The target was a histidine phosphatase family protein from an unclassified Fusibacter.

Target sequence: MVVQMTTIYLTRHGQTEWNLEGRSQGKLDSKLTELGRKQAQWLAERLQPISFDAVYTSTSGRTIETQEIIMAGKSVKTTRLEGLCEMDFGSWQGKLWDEVREENPKRYDDFWKNPSAFEPDCGESYATFVKRVNEALDEITQKHEGETILIVAHGGVLKAIYSQLQNIPLDEFWTQKPYMHSANLTIIERQEGSDTFLLQGCIDHYPEQEKAKFDY

Starting minibinder: SKQREKVQKELKEVAEEMLKKYPDMDPKIKELAEKVKELAEKDYDKAFKLADKLLKAIEENEEEAEKMGKDMQKLAEIFFTMMILLYFQ

This is the structural model for those sequences.
């Protein structure tokens, strides 16, 4: 029996207006900024020679807009999946992170620094979030044995995938590397019983001036 | 953005305070703190990376880390806030 690999190109949406404002998004949405659109375009240039068999996004406009820029001029089956949506932040959604912190410093600190102690208000627990994301990834990859796919999702979703596949402890959920730059590139080869990261959070497609901001 | 500007100002202030309180700090840490003071409010991405380097330089020097105590913790909190505003969602 020939073991077929699924090659997964994984990225985060471009910068959004609410990213720039420091406002919690979760299941809500905001438009890409001008920089966010440029970030998607830089990745599009890098991925131009890659022939994808399928493309997946979450149902959020920011991932759809990013995918549309990346795949401009290419005809490829694109599917929007609820399971790839960012974590549901419940009552935090739409609030500035400063407001969230001031309203309940303990829940805020637990969420970012002590995930194992975090108790969701009316959103998702970490357990529910990580489970649904990785179930979505499994469902996708089972359909594409021997194929190459693109997934455009969110910072938390990427962290949930990394956490599961690299066995990262829950309390290190946000502090694990790499940083999830907008439109960064991760490449994973998946075959039965094995996941291999070929590339993790790469931004080589950024213009040199933009990359230099992070090399200091 | 208002929140980014706020945290950039806080970063500058903590760097200024550290330079005042610890005038004989390690030369590498002093150089990084001076760069943070100079650049914190000019470019968010560069300020974030400088804060990371400053924090790492302090952490790698156990004597300085112990001496700076709560100021290092304050820097770490500012750095984490900058990370949230840059990378999450």
């Amino acid at each position: 029996m020939v073991v077929q690999m699924t090659t997964i190109y994984l990225t985060r949406h471009g910068q959004t207006e609410w990213n720039l404002e420091g406002r919690s998004q979760g299941k809500l949405d905001s438009k890409l900024t001008e920089l966010g659109r440029k970030q998607a375009q830089w990745l599009a240039e890098r991925l131009q020679p890659i022939s994808f068999d399928a493309v997946y996004t979450s149902t959020s406009g920011r991932t759809i807009e990013t995918q549309e820029i990346i795949m401009a001029g290419k005809s490829v089956k694109t599917t929007r999946l609820e399971g790839l949506c960012e974590m549901d932040f419940g009552s935090w959604q739409g609030k500035l992170w400063d407001e969230v912190r001031e309203e309940n410093p303990k829940r805020y600190d637990d969420f970012w620094k002590n995930p194992s102690a975090f108790e969701p208000d009316c959103g998702e627990s970490y357990a529910t979030f990580v489970k649904r994301v990785n179930e979505a990834l499994d469902e996708i990859t089972q359909k594409h044995e021997g194929e190459t796919i693109l997934i455009v999702a969110h910072g938390g979703v990427l962290k949930a995938i990394y956490s599961q596949l690299q066995n990262i402890p829950l309390d290190e959920f946000w502090t694990q590397k790499p940083y999830m730059h907008s439109a960064n590139l991760t490449i994973i080869e998946r075959q039965e019983g094995s996941d291999t990261f070929l590339l993790q959070g790469c931004i080589d497609h950024y213009p040199e001036q933009e990359k230099a901001k992070f090399d200091y | 953005s208002k929140q980014r500007e706020k945290v950039q100002k806080e970063l500058k202030e903590v760097a200024e305070e550290m330079l005042k309180k610890y005038p004989d700090m390690d030369p590498k840490i002093k150089e990084l703190a001076e760069k943070v003071k100079e650049l914190a409010e000019k470019d968010y991405d560069k300020a974030f990376k400088l804060a990371d380097k400053l924090l790492k330089a302090i952490e790698e020097n156990e004597e300085e880390a112990e001496k700076m105590g709560k100021d290092m913790q304050k820097l770490a909190e500012i750095f984490f806030t900058m990370m949230i505003l840059l990378y999450f969602q």

Every reported effect rests on a computed assessment of a predicted structure, and neither was measured.

The first round combined R4→M + Y87→P. The binder's R4, in helix 1, had rested against target L20. Its Y87, in helix 5, had packed against target Y179, M180 and H181 while hydrogen bonding through its backbone to target R12. The pair was predicted to be very harmful, and the variant could not be placed reliably on the target. Proline removes both an aromatic ring and a backbone hydrogen donor, which makes it the likelier cause, but the two mutations were not separated.

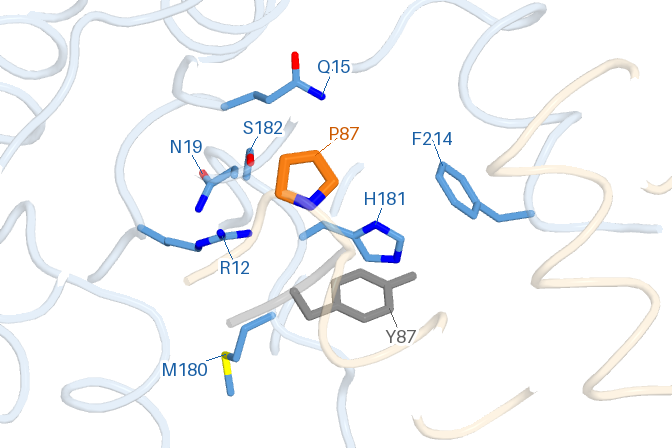
Y87→P overlaid on the earlier pose near target R12, M180 and H181, with the old side chain gray, the new one orange and target residues blue. Only one of the repeated predictions is pictured each time, with dashes for its possible hydrogen bonds; the text counts only contacts that most of the models share.

Round two changed the same tyrosine alone, with Y87→F. This was predicted to be helpful and became the best design so far. The ring kept all three packing partners, the backbone bond to target R12 now came from binder L86, and binder F88 reached target F111. The site probably suited a ring without a hydroxyl, a group that is costly to bury unless it finds a partner.

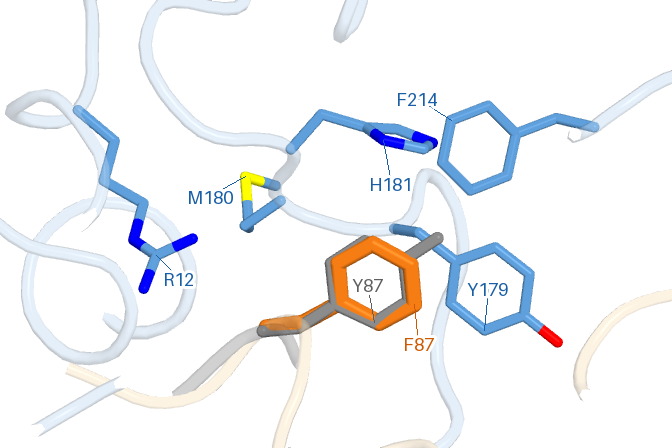
Y87→F beside target Y179, M180 and H181.

Next came K49→F + L85→M. In helix 3, the binder's K49 had lain against target F214 and Y216, while L85 in helix 5 had touched target G22. The combination was predicted to be helpful, and both mutations were carried forward. F49 packed against target F214 and D215, and M85 stayed on G22. Binder D52 gained a hydrogen bond to target Y179 and binder K53 a salt bridge to target D215, although binder Q3 lost its backbone partners. Ring-to-ring packing at F214 is a plausible reason, but neither mutation could be credited alone.

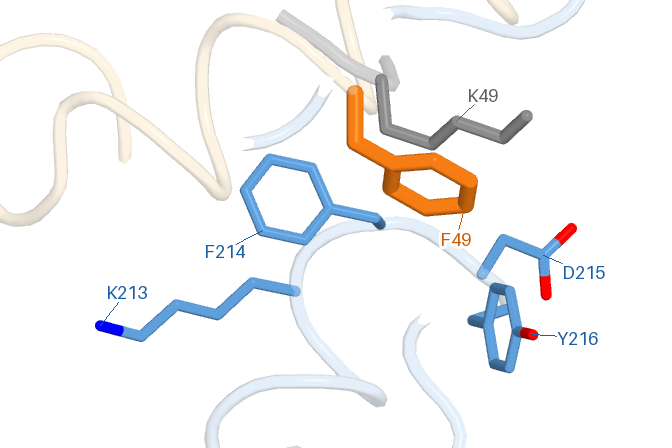
K49→F beside target F214, D215 and Y216.

In round four, R4→P replaced the arginine that touched target L20. The prediction was that it was harmful. Proline still contacted L20, but binder S1 lost its hydrogen bond to that residue's backbone and binder Q3 left target L96. The rigid residue may have shifted the start of helix 1.

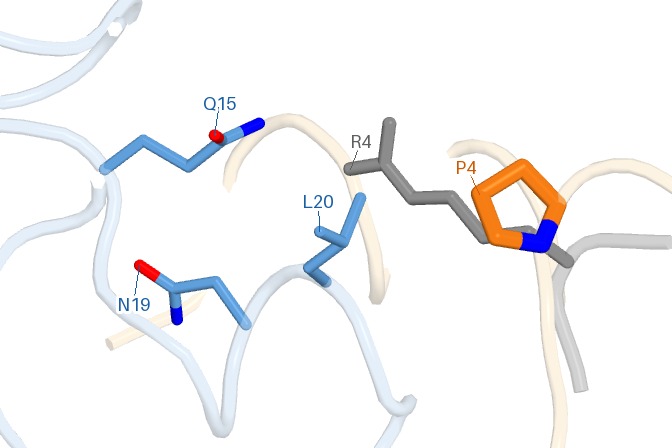
R4→P near target Q15, N19 and L20.

F87→A then removed the binder ring that lay against target Y179, M180 and H181. It was predicted to be severely harmful. Alanine made a backbone hydrogen bond to target R12 but kept none of the packing, which suggested that this position's value lay mainly in filling space with its ring.

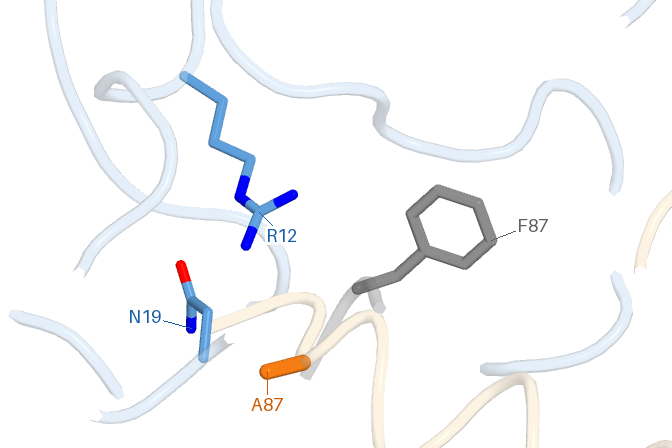
F87→A near target R12 and N19, with the old binder overlaid on the new pose.

The sixth round made K46→R in helix 3, where the lysine had touched target K213. The exchange was predicted to be harmless and was not kept. Arginine offered the same contact and the same charge.

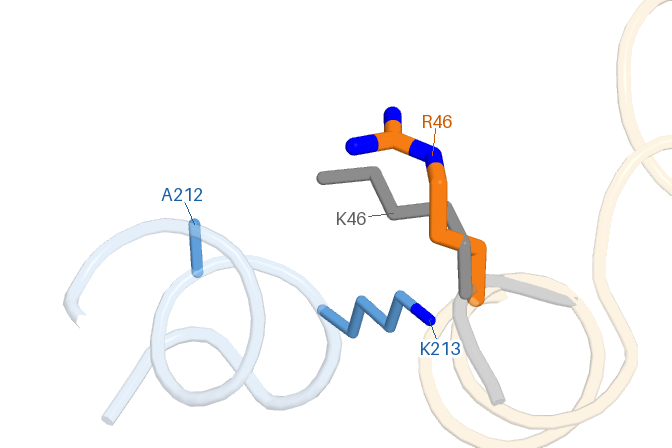
K46→R beside target A212 and K213.

L86→F enlarged a helix 5 residue whose link to the target was its backbone bond to R12. A harmful effect was predicted. That bond survived and the new ring reached target F214, while binder K53 lost its salt bridge to target D215. The extra bulk may have disturbed the neighboring fit, though the contacts did not settle the cause.

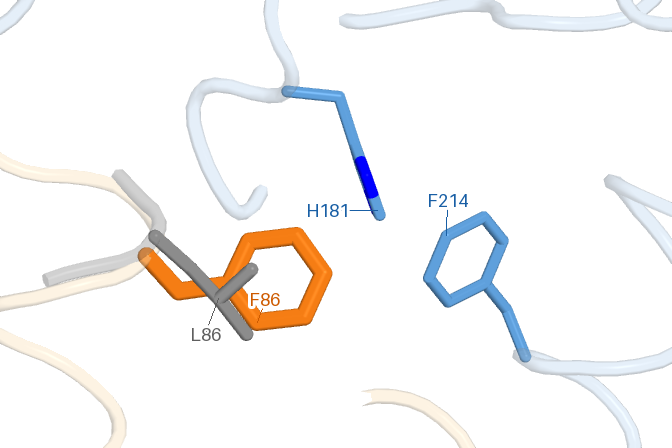
L86→F near target H181 and F214.

Round eight introduced T81→R in helix 5, where the threonine had only grazed target R101 and Y108. Predicted to be helpful, it joined the best design so far. The arginine formed a salt bridge with target D98 and packed against target R101. Its length probably let it reach a charge that threonine could not, outweighing the repulsion from R101.

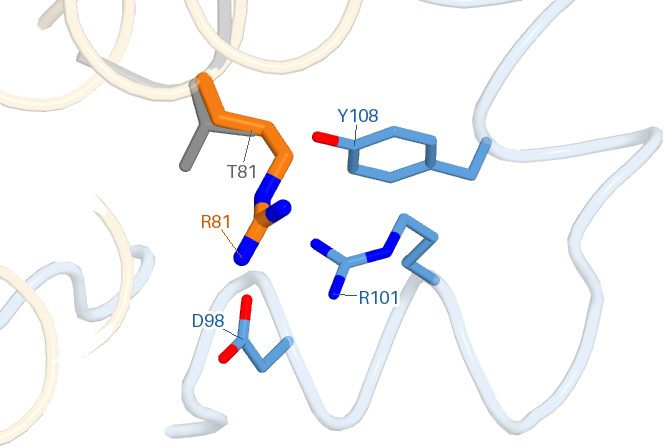
T81→R among target D98, R101 and Y108.

F87→Y restored the hydroxyl to the binder ring on target Y179, M180 and H181. The reversal was predicted to be harmful. Tyrosine kept the same packing, with no hydrogen bond to the target from its hydroxyl. Together with round two, this pointed to a preference for a nonpolar ring here.

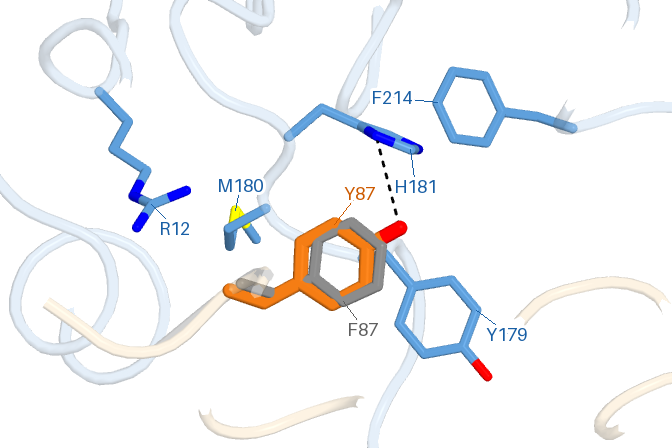
F87→Y beside target Y179, M180 and H181.

The tenth round, Q89→T, shortened the binder's last residue. The glutamine had hydrogen bonded to the backbones of target R23, Q25 and G26, bonded through its own backbone to target R12, and packed against target S24, Q25 and F89. The mutation was predicted to be harmless and was set aside. Threonine instead made backbone bonds to target H13 and R62 and touched target E86 and F89, while binder F88 gained a backbone bond to target N19. One polar network apparently substituted for another.

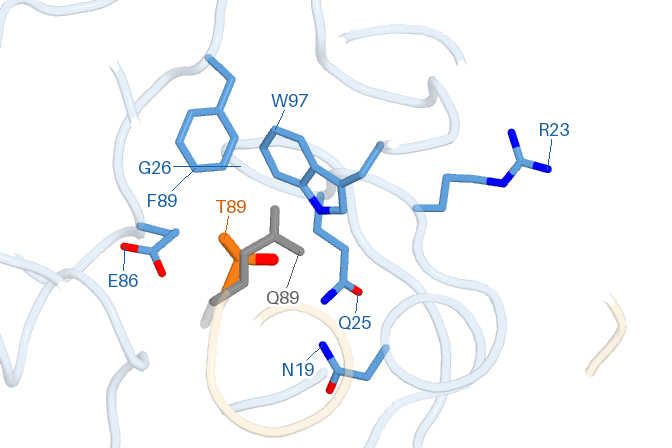
Q89→T near target Q25, G26, E86 and F89.

L39→E + Q89→T paired that substitution of the glutamine with one in helix 2, where the leucine had no lasting contact with the target. The predicted effect was neutral, and neither mutation was retained. T89 repeated its earlier contacts and E39 found no steady partner, so the added charge seemed to matter little.

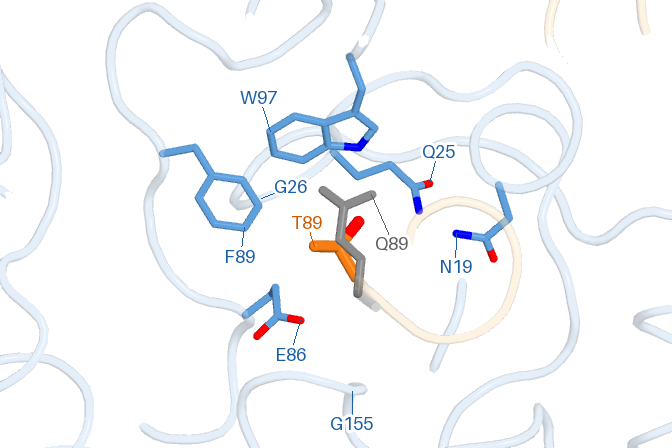
Q89→T near target N19, E86 and F89 in the double mutant.

In round twelve, K53→Y replaced a helix 3 lysine that by then only brushed target D215. It too was predicted to be harmless and was left out. Tyrosine hydrogen bonded to the backbone of target F214 and packed against target D215 and Y216, while binder F49 traded D215 for target Y179. Contacts with the target's possibly mobile tail may have been worth little.

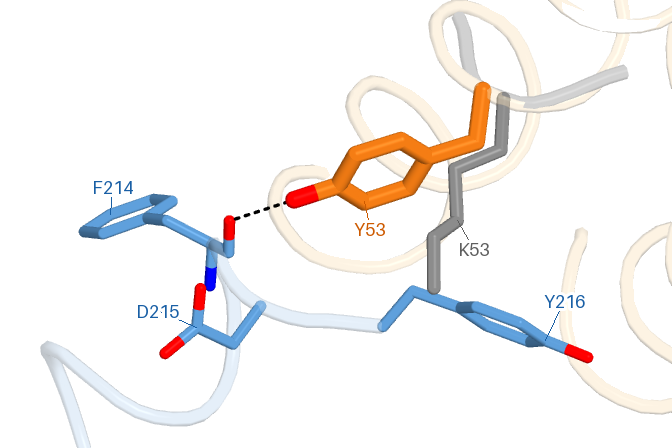
K53→Y beside target F214, D215 and Y216.

M83→V shortened a helix 5 side chain that had rested on target Y179. The smaller residue was predicted to be harmful. Valine still touched Y179, but binder D52 lost its hydrogen bond to that tyrosine. Methionine's reach may have held the ring in place, and valine's branched shape is also less suited to a helix.

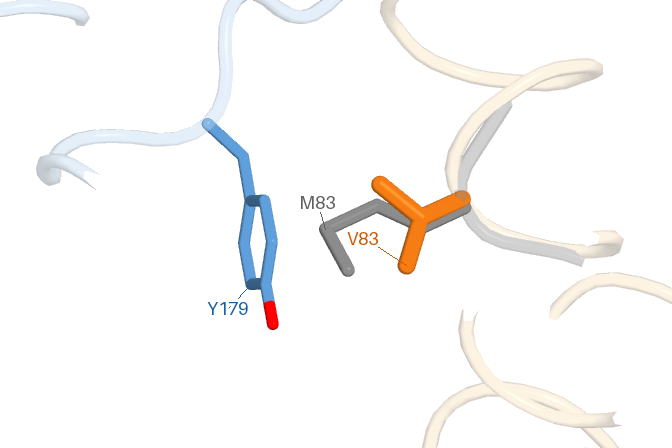
M83→V beside target Y179.

Round fourteen revisited K46→R, with the lysine now making only marginal contact with target K213. Again it was predicted to be harmless and was not adopted. This time arginine packed against K213, hydrogen bonded to its backbone and formed a salt bridge with target D215. As in round twelve, extra bonds to the tail brought no clear gain.

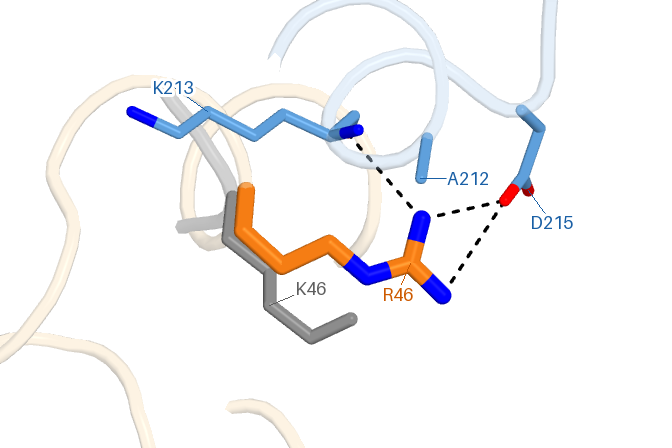
K46→R near target A212, K213 and D215.

E77→D + F88→Y followed. The binder's E77, in helix 5, had no stable partner on the target, while F88, just past that helix, had packed against target W112 and W174. Together they were predicted to be harmless, and neither was kept. D77 formed a salt bridge with target K113, and Y88 retained both tryptophans while hydrogen bonding to the backbone of W174. The new bonds may only have repaid the cost of displacing water, although opposing effects could not be excluded.

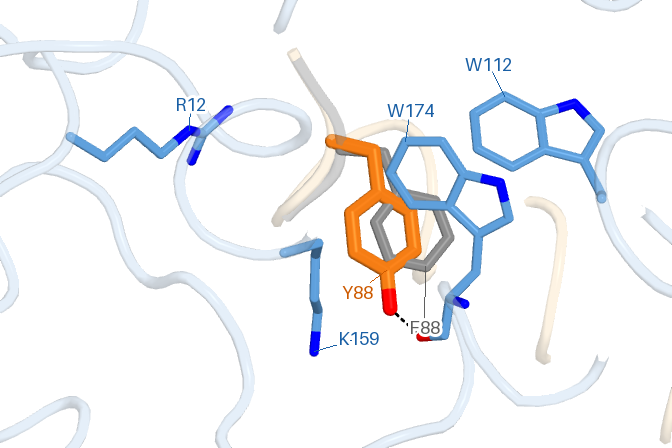
F88→Y near target W112 and W174.

Round sixteen made I84→F, where the helix 5 isoleucine had packed against target W97 and W112. No appreciable change was predicted, and isoleucine stayed. The ring contacted target Y108, F111 and W112 but gave up W97, and binder F88 lost W112. The larger side chain seemed to redistribute the packing without improving it.

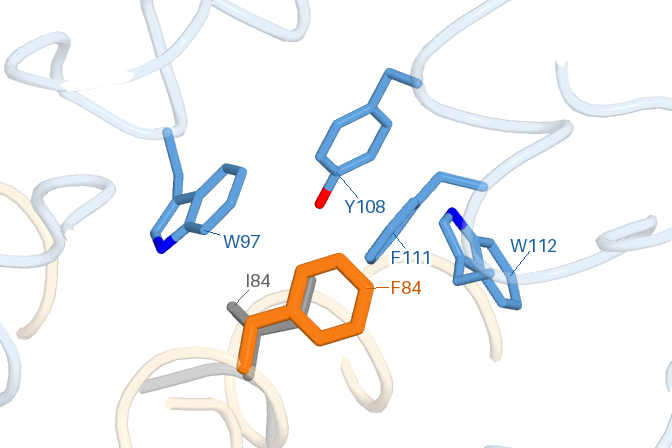
I84→F among target W97, Y108, F111 and W112.

The best design overall came from round eight and carried K49→F + T81→R + L85→M + Y87→F. It was predicted to be far better than the start, with a confidently modelled interface.

Final minibinder: SKQREKVQKELKEVAEEMLKKYPDMDPKIKELAEKVKELAEKDYDKAFFLADKLLKAIEENEEEAEKMGKDMQKLAEIFFRMMIMLFFQ

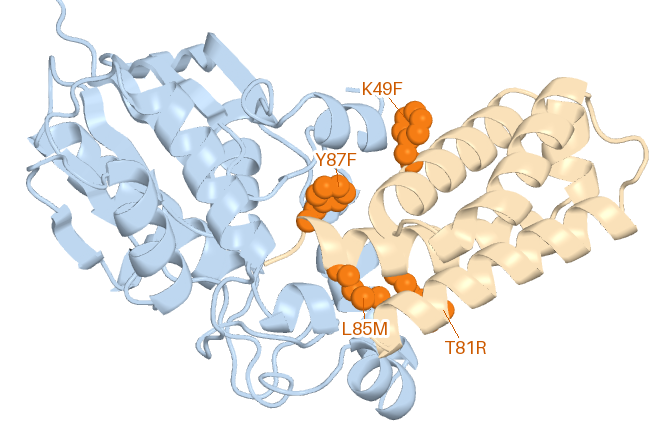
The final complex, with the target pale blue, the binder pale orange and the mutated side chains as orange spheres.

The predictions favored an interface carried by the binder's helix 5 and the residues just beyond it. Position 87 needed a nonpolar ring against target Y179, M180 and H181, and position 83 did better with methionine than valine on Y179. Arginine at 81 suited target D98. Hydrophobic residues at 80, 84 and 88 covered the target's tryptophans, with some latitude at 84 and 88, and position 89 accepted either glutamine or threonine. F49 against target F214 and M85 against target G22 were favored as a pair. The changes to avoid were alanine, tyrosine or probably proline at 87, proline at 4, valine at 83 and phenylalanine at 86. Added contacts from positions 46 and 53 to the target's tail offered no predicted advantage.